# A nanobody interface on a mycobacterial FeoA-like protein

The target was a ferrous iron transporter FeoA-like domain-containing protein from Mycobacterium, possibly one domain of it, and the binder was a 123-residue nanobody.

Target sequence: MADLAPGTGAQIVAFAPAISADVANRLRHLGFRPGIQVTKLRTAPLGDPSVYRLLGYDTCLRKNEAAQIEIADQHDRVLP

Starting nanobody sequence: QVQLVESGGGLVQAGGSLRLSCAASGRTSSIYLTAWFRQAPGKEREFVAAVLSTGNTLYADSVKGRFTISRDNAKNTVFLQMNSLKPEDTAVYYCAALLRPAEYYDEKKYDYWGQGTQVTVSS

The predicted pose of the binder on its target:
């Protein structure tokens, strides 16, 4: 999710398998779950954190947190 | 209810190829994601590859670049093309269906399973 372009959205697929339980619990509490639609709104002037919109509200994640969220559509393409 | 039937397993020499098929029947429109898992003797069942209903694909690091998952929606069939096979790919391969979004790598989240098909890669 960290590499999502500002102004674009994706669907959350899962957390990275190696994610720590504490980070996973925090992200779930914020509403990040498989199947949730998320939009990256903007990145702070220093390049981190970024603002994400989900479930009708906005929240900030640092790059190392957002990198733990796997998304569908913007990273890899399905080969036919 | 969904039924899954695997086919295409067999014996192959290292460096060879096999194509596995997973035929789905029943309420197949309810499937969010179809996956392949494998279990070698004495090991835990591990995730191999998945295709989402959206067409996006997911791969375990150990098979990226060698395996390709695809879907033929007209036949409700998911394929696993396995190239550059290694002896460590020897396992029973299972097809599984996930009806709602959940962690694709966690076998405990899956709702339906096939019977498995044996793949044996000789050195």
């Amino acid at each position: 999710m960290a590499d999502l372009a500002p102004g674009t959205g994706a669907q959350i697929v899962a957390f990275a398998p190696a994610i720590s339980a504490d980070v996973a619990n925090r992200l779930r509490h914020l509403g990040f779950r498989p199947g949730i639609q998320v939009t990256k709104l903007r990145t702070a002037p220093l390049g981190d954190p970024s603002v994400y919109r989900l479930l009708g509200y906005d929240t900030c994640l640092r790059k190392n947190e957002a990198a733990q969220i796997e998304i569908a559509d913007q990273h890899d393409r399905v080969l036919p | 209810q969904v039924q899954l039937v695997e086919s295409g397993g067999g014996l192959v020499q290292a460096g060879g190829s096999l194509r596995l098929s997973c035929a789905a029947s029943g309420r197949t429109s309810s499937i969010y994601l179809t996956a392949w898992f494998r279990q070698a003797p004495g090991k835990e069942r591990e995730f191999v590859a998945a295709v989402l209903s959206t067409g996006n694909t997911l791969y375990a690091d150990s098979v990226k670049g060698r395996f390709t998952i695809s879907r033929d929606n007209a036949k409700n069939t998911v394929f696993l093309q396995m190239n550059s096979l290694k002896p460590e790919d020897t396992a029973v391969y299972y097809c599984a269906a996930l009806l709602r979004p959940a962690e694709y790598y966690d076998e405990k989240k899956y709702d339906y399973w096939g019977q498995g098909t044996q793949v044996t890669v000789s050195s």

The site comprised target strands bearing Val13, Ala14, Phe15, Gly35 and Glu70, together with nearby loops bearing Pro17, Pro34 and Ala72. In the starting complex, the nanobody's CDR2 lay against Val13 and Ala72, while CDR3 covered the rest and formed a salt bridge with target Arg28. Residues are numbered sequentially along each chain, without an antibody numbering scheme.

All structures and effects on binding came from computational prediction, and none was measured. Each mutant was built on, and compared with, the best design so far, here called the working design. Substitutions always refer to the nanobody.

## Positions 58 and 103 on the target's strands

The first mutant, L58F, outperformed the starting design in silico. Leu58 of CDR2 had packed against target Val13, and phenylalanine kept that contact while also reaching Glu70. The broader ring probably covered more of the strand surface, where both valine and the aliphatic stem of glutamate offer nonpolar contact. L58F became the working design.

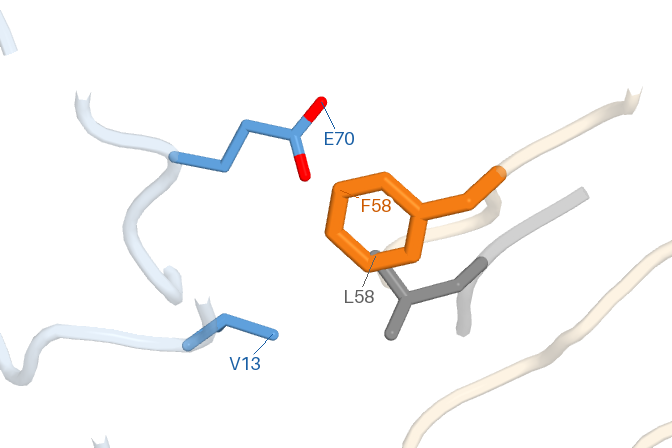
The L58F substitution beside target Val13 and Glu70, with the old side chain in gray, the new one in orange and target residues in blue. Each close-up shows one of several predicted models, with close polar atoms joined by dashes; a bond that most other predictions lack is treated as absent in the text.

E103N, in CDR3, underperformed by a wide margin. Glu103 had formed the starting salt bridge with Arg28, but in the working design it only grazed target Ala14 and Pro34. With the shorter, neutral asparagine, the nanobody could not be placed reliably. Such slight contacts did not explain so large an effect, and Glu103 was retained.

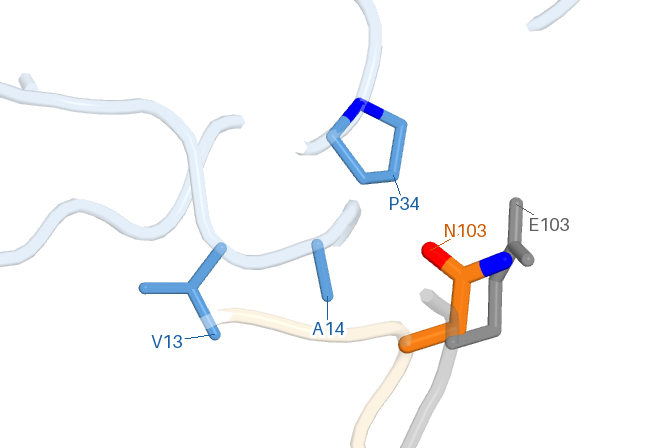
E103N with target Val13, Ala14 and Pro34.

## CDR2 and the loop at Ala72 and Asp73

With N56W, the nanobody underperformed the working design. Asn56 had rested on target Ala72, and tryptophan extended that packing to Asp73. Elsewhere, binder Tyr32 gained a hydrogen bond to target Gln11, and binder Tyr105 packed on Ala14. The added contacts brought no net benefit, perhaps because a bulky indole fitted poorly beside this acidic loop, and the substitution was dropped.

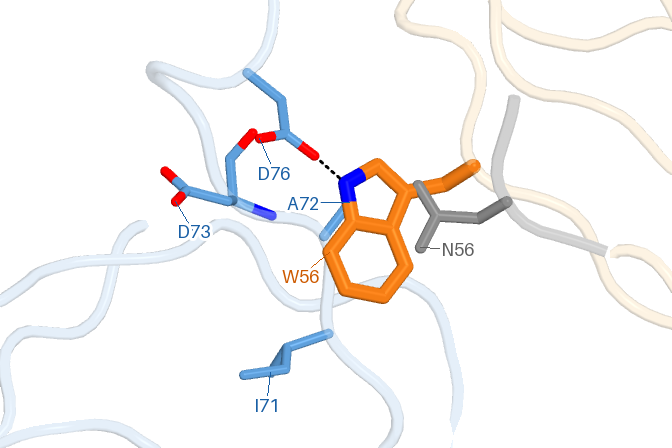
N56W with target Ile71, Ala72, Asp73 and Asp76.

N56A, at the same position, outperformed the working design and was carried forward. Alanine scarcely touched Ala72, but the neighbouring binder Thr54 now packed against target Asp73 and hydrogen-bonded to it. The bond from Tyr32 to Gln11 also appeared, although its presence in N56W meant that it could not alone explain the gain. Together the two mutants suggested that a small residue at 56 let CDR2 settle more favorably against the loop.

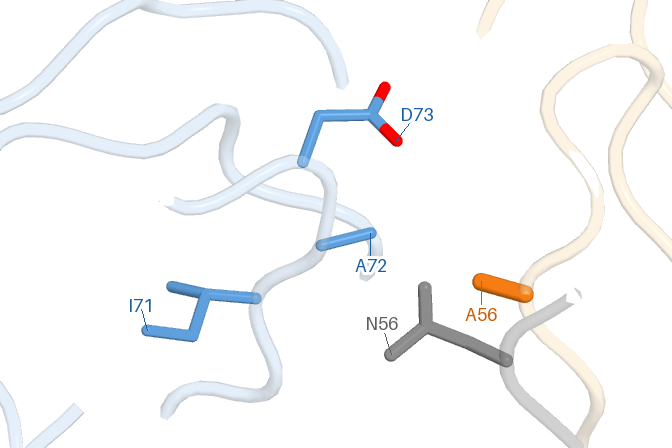
N56A with target Ile71, Ala72 and Asp73.

T54R performed about level with the working design. Arginine kept the packing on target Asp73 and replaced the threonine hydrogen bond with a salt bridge. The charges were complementary, but an exposed ion pair competes with water and restrains a flexible side chain, which may have cancelled the benefit. Thr54 stayed in place.

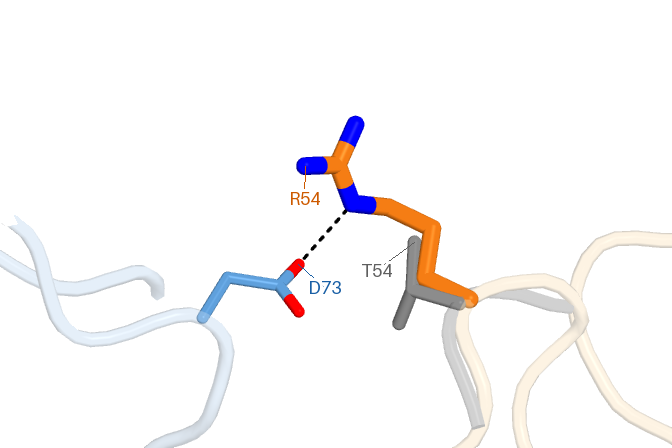
T54R with target Asp73.

## CDR3 between Pro17 and Pro34

Introduced into the design carrying N56A and L58F, E103N again underperformed severely. Glu103 had lain at the margins of target Ala14, Arg28 and Pro34, and the asparagine mutant had no dependable bound arrangement. A loose attraction between glutamate and Arg28 might have helped to orient the loop, but the contacts were too slight to establish this.

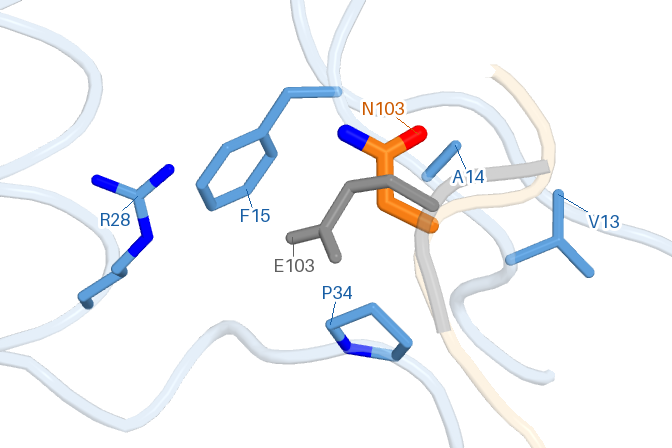
E103N with target Val13, Ala14, Phe15, Arg28 and Pro34.

Y105F also fell far below the working design in silico. Tyr105 had packed against target Ala14 and Pro17 and hydrogen-bonded to the backbone of Phe15, whereas phenylalanine kept only the contact with Pro17. Because the two side chains differ by a single hydroxyl, that group probably held the ring in position against the target's main chain.

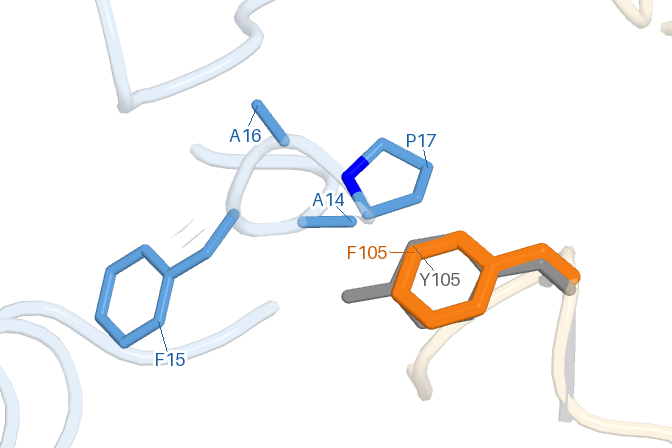
Y105F with target Ala14, Phe15, Ala16 and Pro17.

P101V underperformed heavily. Valine packed against target Pro34 and Gly35 just as proline had, so the local contacts gave no explanation, but binder Tyr32 lost its hydrogen bond to Gln11. Proline restricts backbone rotation, and it may have maintained a CDR3 shape on which neighbouring contacts depended.

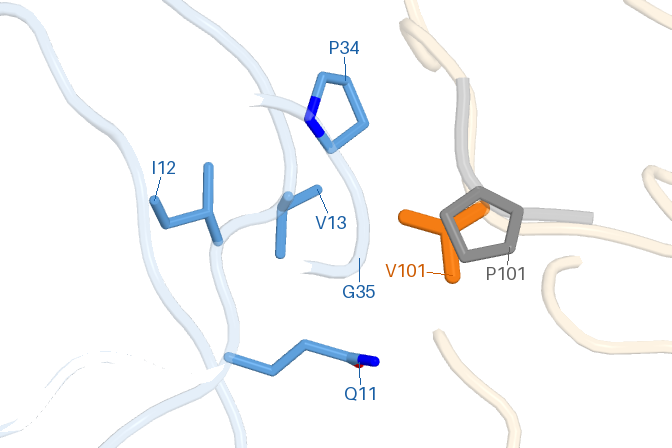
P101V with target Gln11, Ile12, Val13, Pro34 and Gly35.

The Y105Q mutant underperformed by a large margin, and its position on the target was uncertain. Glutamine can form hydrogen bonds, but it lacks the flat, rigid ring that Tyr105 had laid against Ala14 and Pro17. Polarity alone appeared insufficient to replace the tyrosine, and none of these CDR3 substitutions was kept.

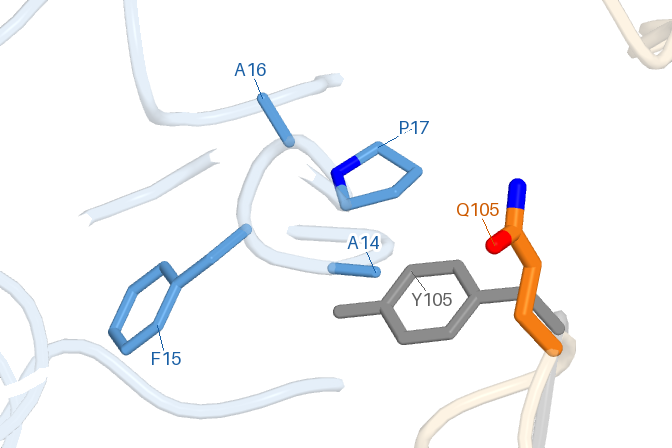
Y105Q, laid onto the working design's pose, with target Ala14, Phe15, Ala16 and Pro17.

## CDR3 and the flanking CDR1 and CDR2 loops

The double mutant T57W/E103N strongly underperformed the working design. Neither threonine nor tryptophan at CDR2 position 57 made a stable contact with the target. Asn103, unlike the loosely placed glutamate, packed on target Ala14 and hydrogen-bonded to the Phe15 backbone, and binder Tyr105 gained contact with Ala16. However, binder Tyr32 lost its bond to Gln11, and Thr54 let go of Asp73. The gains in CDR3 may thus have come at the expense of the other two loops.

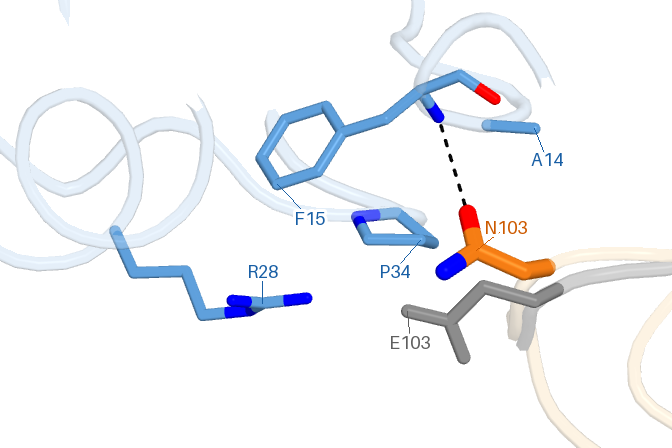
E103N in the T57W/E103N mutant, with target Ala14, Phe15, Arg28 and Pro34.

Y32W/E103N likewise underperformed by a wide margin. In CDR1, Trp32 packed on target Val13 and did not reproduce the tyrosine's hydrogen bond to Gln11. Asn103 again engaged Ala14 and the Phe15 backbone, and binder Thr54 again lost Asp73. Since E103N had been very unfavorable by itself, neither double mutant revealed much about the value of its tryptophan.

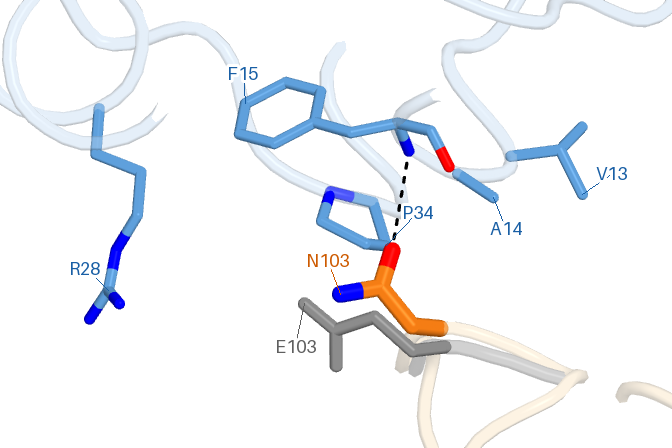
E103N in the Y32W/E103N mutant, with target Val13, Ala14, Phe15, Arg28 and Pro34.

Substantial underperformance also followed Y105E, for which no reliable complex was obtained. Glutamate had no ring to lay against target Ala14 and Pro17, and it introduced a charge beside these nonpolar residues. Taken with the phenylalanine and glutamine mutants, this suggested that position 105 needed both the ring and the hydroxyl of tyrosine.

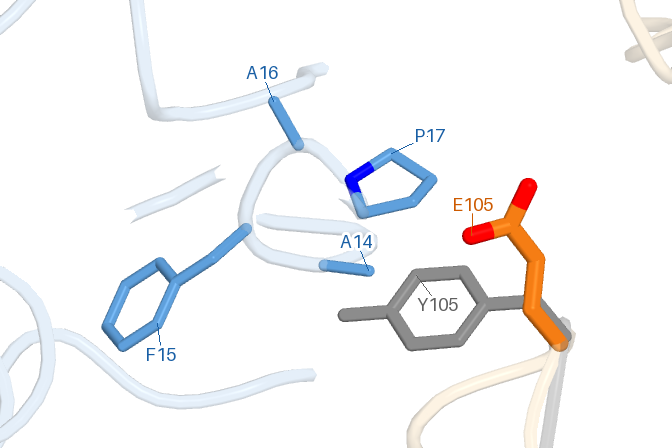
Y105E, laid onto the working design's pose, with target Ala14, Phe15, Ala16 and Pro17.

The triple mutant Y32M/E103Y/Y104G underperformed drastically and could not be positioned with confidence. It removed the Tyr32 side chain that had bonded to target Gln11 and put a bulky ring in place of the peripheral Glu103. It also deleted the side chain of Tyr104, which had covered Val13, Ala14 and Glu70 and hydrogen-bonded to Glu70. That deletion was a plausible cause, but the three effects could not be separated. The working design still carried only N56A and L58F.

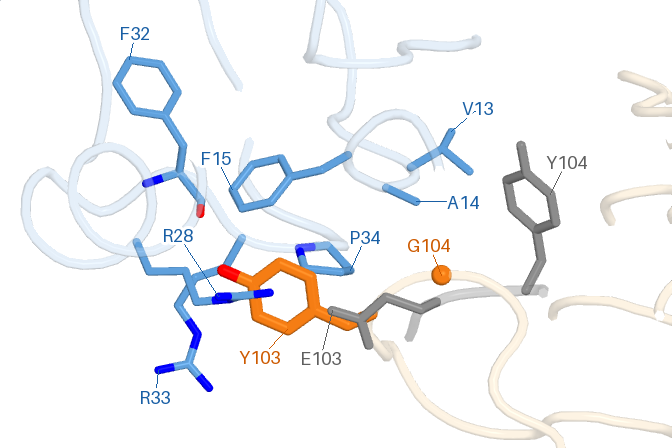
E103Y/Y104G in the triple mutant, laid onto the working design's pose, with target residues including Val13, Ala14, Phe15, Arg28 and Pro34.

## The surface from Gln11 to Arg77

Y32W/T57W/A102F outperformed the working design in silico and replaced it. The nanobody shifted on the target, and Trp32 preserved the hydrogen bond to Gln11 while packing on Gln11, Pro34 and Gly35. An indole suits such a patch because it combines a broad face with a hydrogen-bond donor. Position 57, previously without stable contact, now formed a main-chain hydrogen bond with target Asp73, and its tryptophan packed on Asp76 and Arg77. Phe102, like the alanine before it, only brushed Val13 and Pro34.

In the new pose, binder Leu52 came to rest on target Gln11, Val13 and Ala72, while Thr54 released Asp73. The wider packing probably outweighed that loss, although no single substitution could be credited.

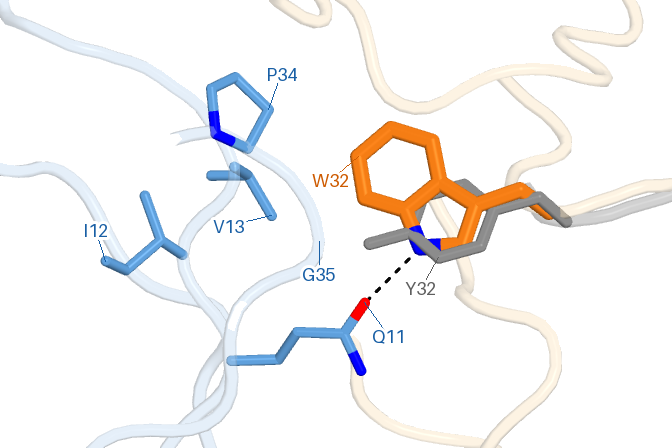
Y32W in the triple mutant, with the old binder laid onto the new pose, beside target Gln11, Ile12, Val13, Pro34 and Gly35.

L52Y greatly underperformed the new working design and was discarded. Of the leucine's partners, Gln11, Val13 and Ala72, tyrosine retained only Val13, and the pose moved. Binder Thr54 gained packing and a hydrogen bond with Gln11, and Tyr59 gained a backbone hydrogen bond to Asp73. Against this, binder Trp32 lost its bond to Gln11, Phe58 left Ala72, and Pro101 left Pro34. The ring was probably too large for the space that leucine had filled, disturbing all three loops.

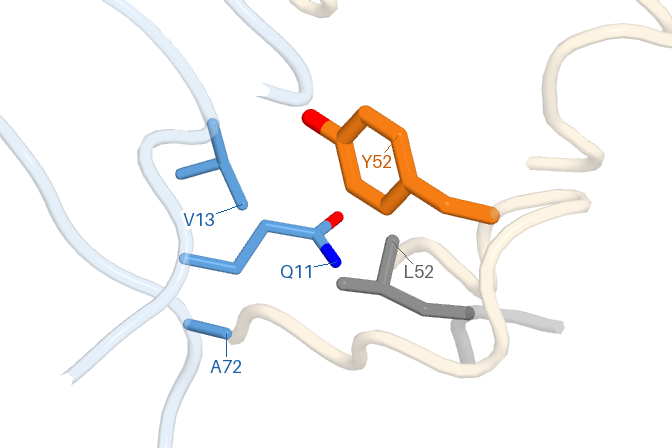
L52Y with target Gln11, Val13 and Ala72.

T54R/E103N outperformed the working design and was adopted. Arg54 only skimmed target Gln11 and Gln37, much as threonine had skimmed Gln11 and Arg77. Glu103 had packed on Ala14 and Pro34, whereas Asn103 kept Ala14 and added a hydrogen bond to the Phe15 backbone, an interaction well suited to a short amide. Binder Trp57 gained packing on Gln74 and Phe58 on Asp73, while Leu52 lost Ala72 and Tyr104 lost its packing on Glu70.

Asn103 had made the same contacts in two unfavorable double mutants, so they were not sufficient in themselves. The remodelled CDR1 and CDR2 contacts may have allowed them to form at less cost. Neither substitution was tested alone in this background, leaving their contributions unresolved.

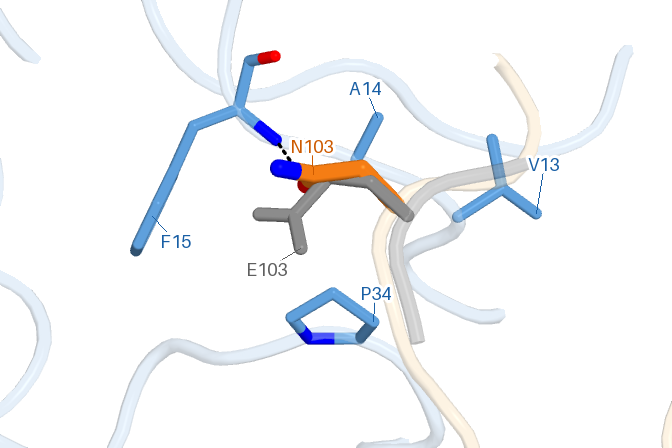
E103N in the T54R/E103N mutant, with target Val13, Ala14, Phe15 and Pro34.

## The interface as a whole

The best design overall carried Y32W/T54R/N56A/T57W/L58F/A102F/E103N. It far outperformed the starting nanobody in silico, and its interface was predicted with confidence.

Final nanobody sequence: QVQLVESGGGLVQAGGSLRLSCAASGRTSSIWLTAWFRQAPGKEREFVAAVLSRGAWFYADSVKGRFTISRDNAKNTVFLQMNSLKPEDTAVYYCAALLRPFNYYDEKKYDYWGQGTQVTVSS

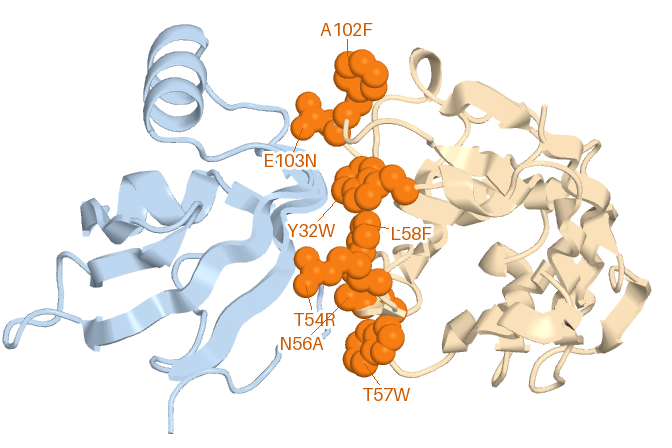
The final complex, with the target in pale blue, the nanobody in pale orange and the side chains that differ from the start as orange spheres.

The predictions favored aromatic packing combined with hydrogen bonds to the target's main chain. In CDR3, position 105 called for tyrosine, spanning Ala14 and Pro17 and bonding to the Phe15 backbone. Tyr104 covered Val13 and Ala14, paired with the Val13 backbone and bonded to Glu70, while position 101 favored proline against Pro34. In CDR1, Trp32 joined a hydrogen bond to Gln11 with packing on Pro34 and Gly35.

In CDR2, the predictions favored a compact leucine at 52 on Gln11 and Val13, a small residue at 56, and phenylalanine at 58 over Val13. The target's Asp73 and Gln74 were held by packing and main-chain bonds from Trp57, with Asp73 also receiving a backbone hydrogen bond from Tyr59 and a salt bridge from framework Lys64.

The changes to avoid, on these predictions, were bulky rings at 52 or 56, valine at 101, and loss of either the ring or the hydroxyl at 105. Asparagine at 103 was favored only together with Arg54 in the design already carrying Trp32, Trp57 and Phe102, and was strongly disfavored in every other setting tried.